# Shaping a minibinder against a PhzF family protein

The target is a PhzF family phenazine biosynthesis protein from Prauserella shujinwangii, possibly just one domain of it. Its binding site spans several strands, a stretch of helix and the neighboring loops.

Target sequence: MTGQKTGVRLHTVDAFAAEPFRGNPAGVVLLDSPADPAWMQAVANELGHADTAFVVVSEEPKPLRWFTPVTEVSLCGHATLAATHVLGGRQVFATRSGELRRLGRTELAGEQASPRGGVVRMALRGDRVTISGQAVTVTAGQLLG

Starting minibinder, 93 residues: DTTIESPFPYVVLRDADGRRLVALPEILEETRDDDGNIVDAKIQVQVFRENDDGSFSQIETVPARLRATPDELKERISEVAGRVLEEILERQQ

All structures and binding changes here are computed, not measured: a model predicts each interface and scores it. Every candidate carries one or more swaps in the binder and is compared with the incumbent, the best design so far.

## The first strand and the edge of the third

Candidate 1 makes E5D and R19K, and it is superior to the starting design by the score. The start has no confident pose, so there are no old contacts to compare. On the binder's first strand, D5 forms salt bridges with target R101 and R128 and a hydrogen bond to target T130. K19, on the third strand, makes no lasting contact. An acid among arginines is the likelier contributor, though neither swap is tested alone. Both carry forward.

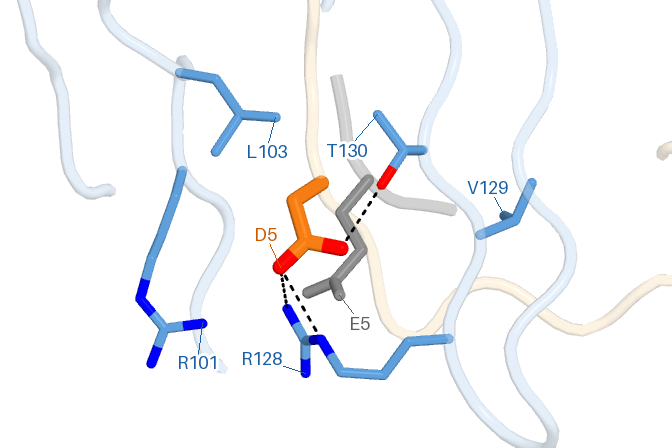
E5D near target R101, R128 and T130, with the old side chain in gray, the new in orange and the target's residues in blue. Here and below, any dashes link polar atoms that lie close in one sampled model; the text goes by what most predictions agree on, which may be fewer bonds.

Candidate 2 combines D1M, S6M, E26D and I27F, with a positive predicted effect. At the binder's tip, M1 adds target S132 to the existing G133 contact. M6 keeps serine's backbone pairing with target V129 and contact with L100, while its longer, nonpolar side chain also reaches target L75 and G77. On the third strand, D26 retains hydrogen bonds to target G77 and H78 but no longer crowds the like charge of target D51. F27 lies against target V73 and L75, much as isoleucine did. Better packing and less repulsion could both help, and all four swaps enter the incumbent.

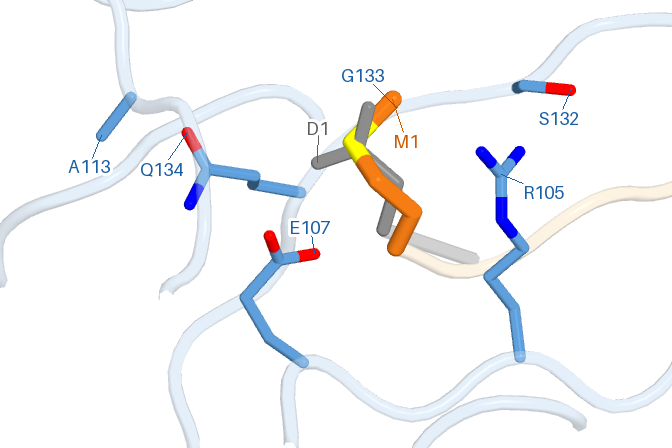
D1M beside target S132, G133 and Q134.

## The fourth and fifth strands and their neighbors

Candidate 3, with I4V, Q44N, Q46E and F48L, is far inferior by the score. V4 keeps its backbone pairing with target I131 but trades target G77 and T80 for T84. On the fourth strand, position 44 touches nothing steadily either way, and E46 loses glutamine's hydrogen bond to target N24. L48 gives up the packing that phenylalanine made on target V120 and M122. Shrinking two hydrophobic side chains plausibly loosens the fit.

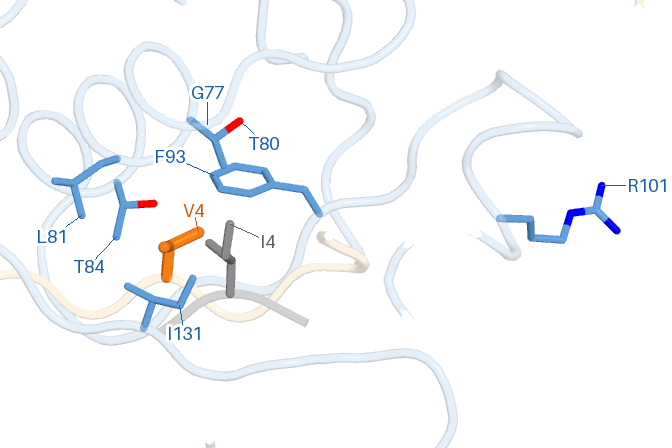
I4V among target G77, T80, L81 and T84.

Candidate 4 brings E30I, I38E and F56Y, and the predicted effect is negative. On the third strand, E30 hydrogen bonds to both the side chain and backbone of target S74. Isoleucine's side chain cannot do this, and it rests on target E99 instead. Loop position 38 loses a faint touch on target S74. On the fifth strand, Y56 preserves phenylalanine's contacts with target V120 and M122, making E30I the more obvious suspect.

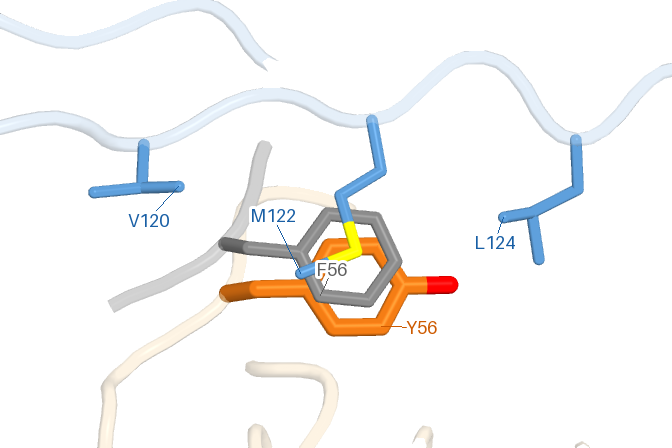
F56Y next to target V120, M122 and L124.

With D5E, L28A, E30D and S57N, candidate 5 is inferior to the incumbent. E5 keeps a salt bridge to target R128 but loses aspartate's links to target R101, R125 and T130. A28 loses a backbone hydrogen bond to target T68, D30 no longer holds target S74, and position 57 stays marginal. Both acid swaps conserve charge yet shed contacts, suggesting that side-chain length matters too.

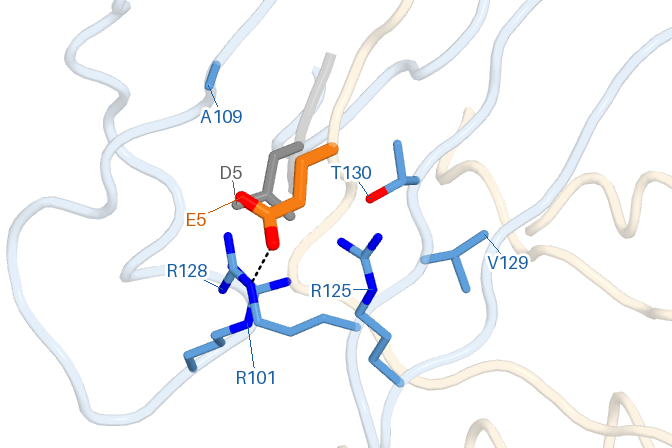
D5E with target R101, R125, R128 and T130.

Candidate 6 carries R32K, F48A and S57A and scores as far inferior. No reliable pose emerges. In the incumbent, R32 hydrogen bonds to target S74 despite the nearby positive charge of target R96, while S57 only grazes the surface. Removing the F48 ring from target V120 and M122 is a plausible cause of the drop.

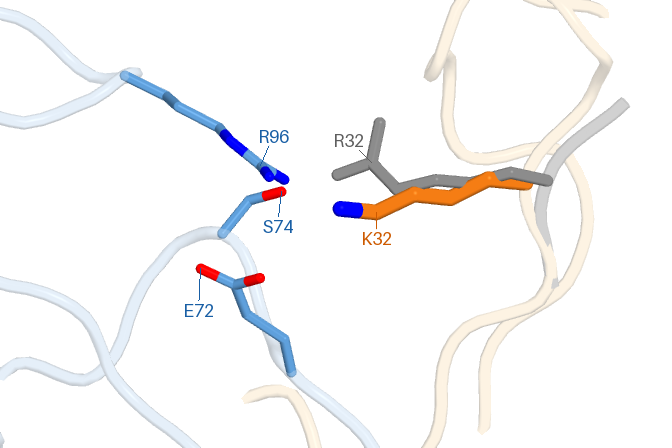
R32K near target E72, S74 and R96, with the variant laid onto the earlier design's pose.

## The third strand and the adjoining surfaces

Candidate 7 makes the single swap L28N, and its predicted effect is negative. The backbone hydrogen bond to target T68 survives, so the local contacts do not explain the result. Farther away, binder D5 loses its salt bridge to target R125, which may reflect a small change in seating.

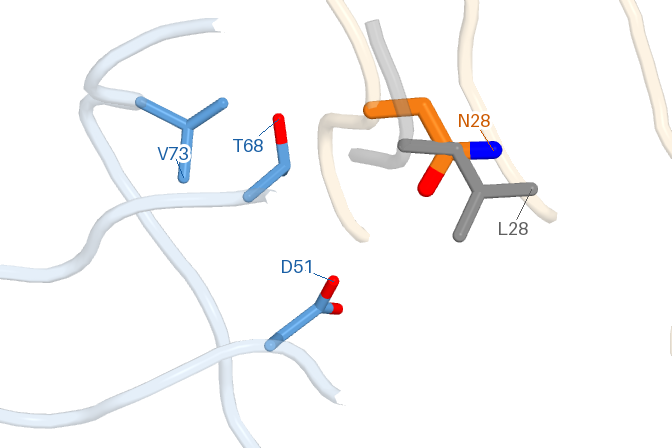
L28N beside target D51, T68 and V73.

Candidate 8 joins Y10M, D26Y and F56I, for a strongly negative predicted effect. The whole pose shifts. On the second strand, M10 still finds hydrophobic partners but lacks tyrosine's hydrogen bond to the backbone of target G126. Bulky Y26 bonds to target D51 instead of G77 and H78. I56 leaves target V120 and M122 for target L108, A109 and G110. These new contacts apparently fail to replace the original arrangement.

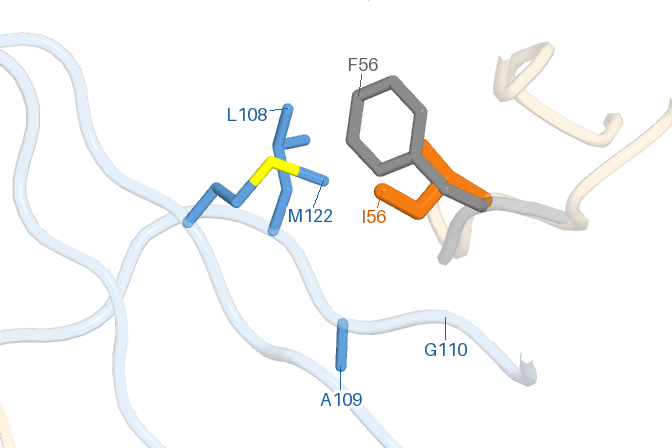
F56I with target L108, A109, G110 and M122, the old binder laid onto the new pose.

Candidate 9, pairing S57V with K74A, is inferior by the score. S57 brushes target G118 and V119, and K74, on the binder's helix, brushes target D127. Neither replacement holds a contact. Losing lysine's attraction to the acid might matter, but such faint contacts explain little.

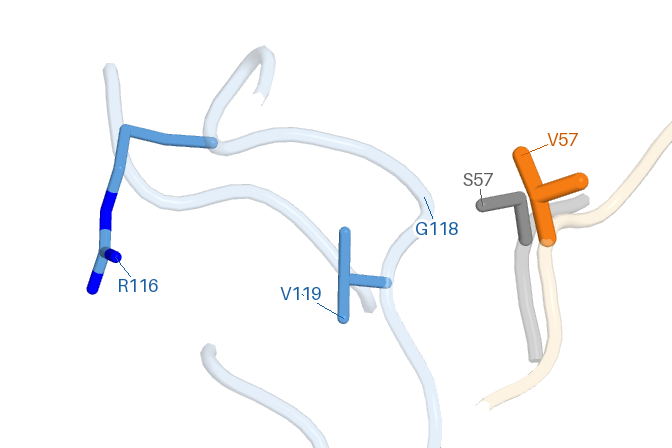
S57V near target R116, G118 and V119.

## The hydrophobic patches and the binder's helix

Candidate 10 introduces M6F, F48R, F56Y and K74R, and it is far inferior by the score. The model cannot place it with confidence. F6 puts a rigid ring where flexible methionine fits among target L75, G77 and L100. R48 brings charge to the nonpolar patch at target V120 and M122. Either could be disruptive, and the milder swaps at 56 and 74 cannot be judged separately.

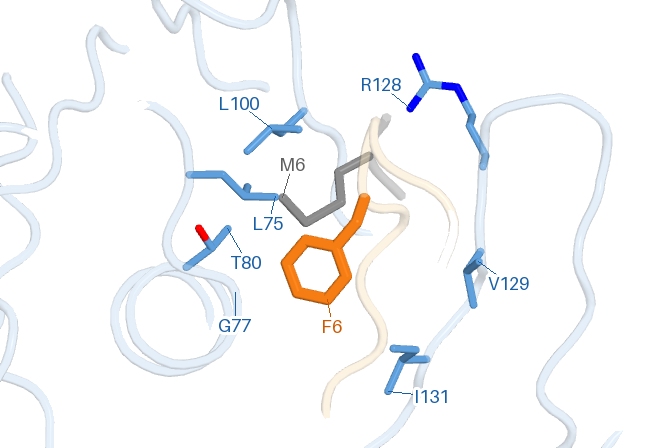
M6F among target L75, G77, L100 and V129.

For candidate 11, the lone swap F8M has a positive predicted effect. On the first strand, M8 keeps the packing on target L75 and V129 and the backbone pairing with target D127, but drops target G77. Nearby, binder M6 now reaches target W66. The slimmer side chain may give its neighbor room to settle. This becomes the incumbent.

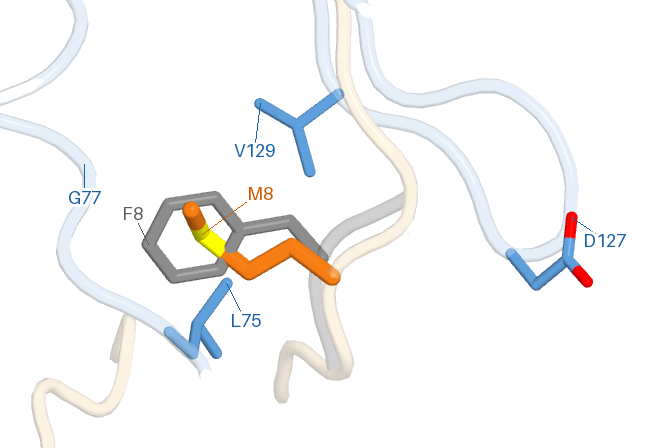
F8M beside target L75, G77, D127 and V129.

Candidate 12 makes M8L, V12I, F48G and D53N, and the predicted effect is sharply negative. Its pose is uncertain. L8 remains hydrophobic, V12 had only grazed target L124, and D53 had no stable contact. Glycine at 48, however, removes the side chain that covers target V120 and M122. Every replacement of F48 so far accompanies a large drop, although always alongside other swaps.

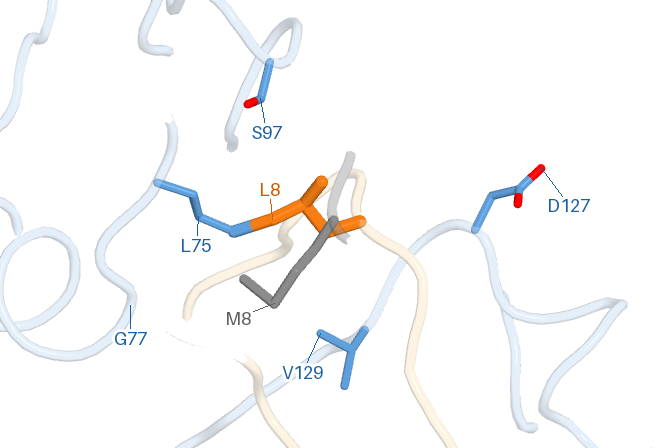
M8L near target L75, D127 and V129.

Candidate 13 changes only P70D, and the predicted effect is about neutral. Neither residue at this helix position makes a steady contact with the target, which fits the result. The incumbent stays.

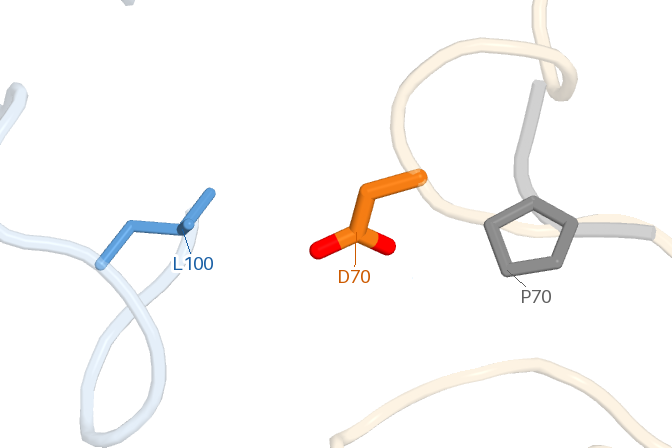
P70D, with target L100 shown.

Candidate 14, carrying I4A, V22A and F56R, is far inferior by the score. It yields no dependable pose. In the incumbent, I4 sits against target G77, T80 and L81, V22 on the third strand covers target M122 and L124, and F56 also covers target M122. Two truncations and an added charge probably strip too much hydrophobic contact.

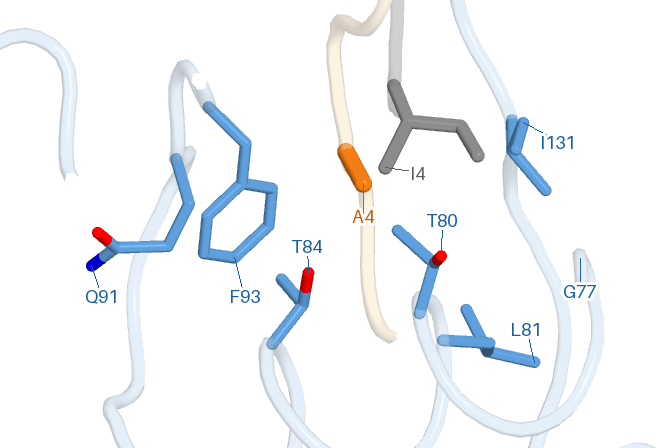
I4A facing target G77, T80, L81 and T84.

## The first and third strands around target L75

Candidate 15 combines P7A, L24N and I38V, with a large negative predicted effect. P7 rests on target S97 and L100, whereas alanine only skims target D127 and R128. Polar N24 scarcely meets target M122, which leucine packed against. Position 38 remains marginal, and binder M6 loses target W66. Thinner nonpolar packing is again a reasonable explanation.

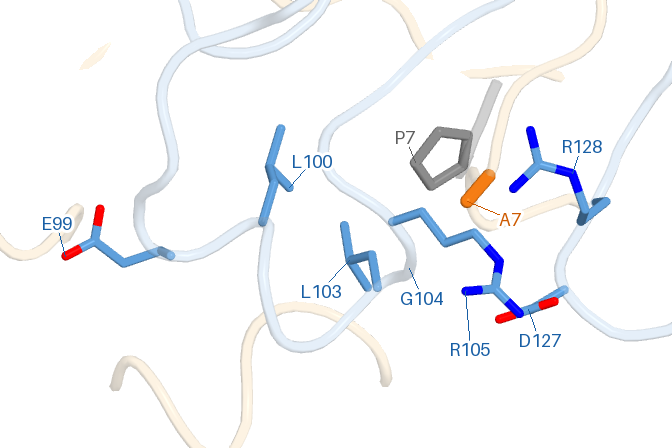
P7A near target L100, D127 and R128.

With M8E and F27Y, candidate 16 scores as far inferior. E8 keeps its backbone pairing but loses target V129, and it places a charge against nonpolar target L75. Y27 still touches target V73 and S74 but loses the backbone pairing with target L75. Binder M6 again leaves target W66. Added polarity seems poorly suited to this region.

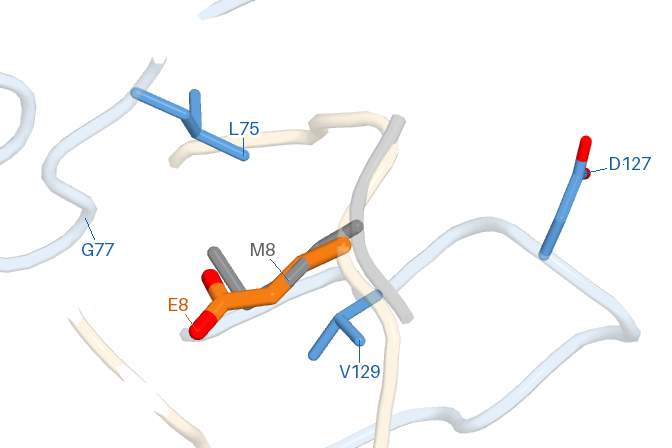
M8E beside target L75, D127 and V129.

Candidate 17 makes F27I, P70D and A81M, and it is superior by the score. I27, the starting residue restored, packs on target V73 and L75, where phenylalanine in the incumbent packs on V73 and S74. However, position 27 loses its backbone pairing with target L75, and binder M8 loses its contact there too. Helix residues D70 and M81 have no steady target contact. P70D alone was about neutral, pointing toward the other two swaps, but the contacts do not clearly explain the gain. All three are kept.

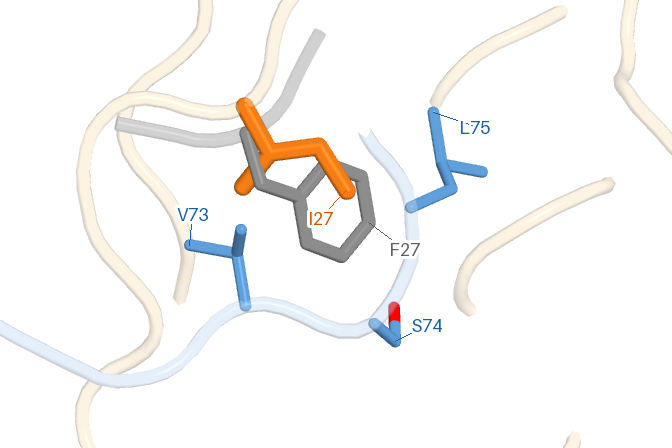
F27I against target V73, S74 and L75.

## What this target wants

Candidate 17 is the best design overall, far superior to the start by the score and with a confident predicted interface. It carries D1M, E5D, S6M, F8M, R19K, E26D, P70D and A81M.

Final sequence: MTTIDMPMPYVVLRDADGKRLVALPDILEETRDDDGNIVDAKIQVQVFRENDDGSFSQIETVPARLRATDDELKERISEVMGRVLEEILERQQ

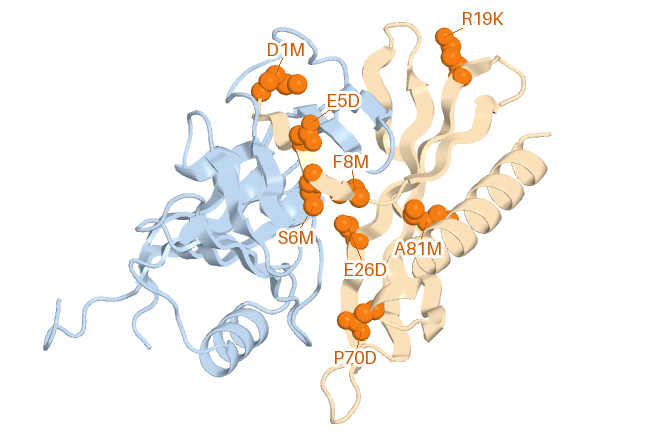
The final complex, with the target in pale blue, the binder in pale orange and side chains that differ from the start as orange spheres.

The predictions favor a first strand that pairs its backbone with target G133, I131, V129 and D127 through binder positions 2, 4, 6 and 8. Its side chains are best kept largely nonpolar: I4 against the target's helix, P7 on target L100, and flexible methionines at 6 and 8. The short acid D5 suits the target's arginines.

They also favor hydrophobic cover around target V120, M122 and L124, supplied by binder V22, L24, F48 and F56, with Y10 adding packing and a hydrogen bond. Along the third strand, the preferred set is nonpolar I27 on target V73 and L75, leucine at 28, and E30, long enough to hydrogen bond with target S74.

The predictions disfavor shrinking these hydrophobic residues to the point of losing contact, or placing charged and polar groups on the nonpolar patches, with F48 appearing especially sensitive. Most of these preferences are inferred from grouped swaps; only the benefit of F8M, the cost of L28N and the neutrality of P70D are modelled in isolation.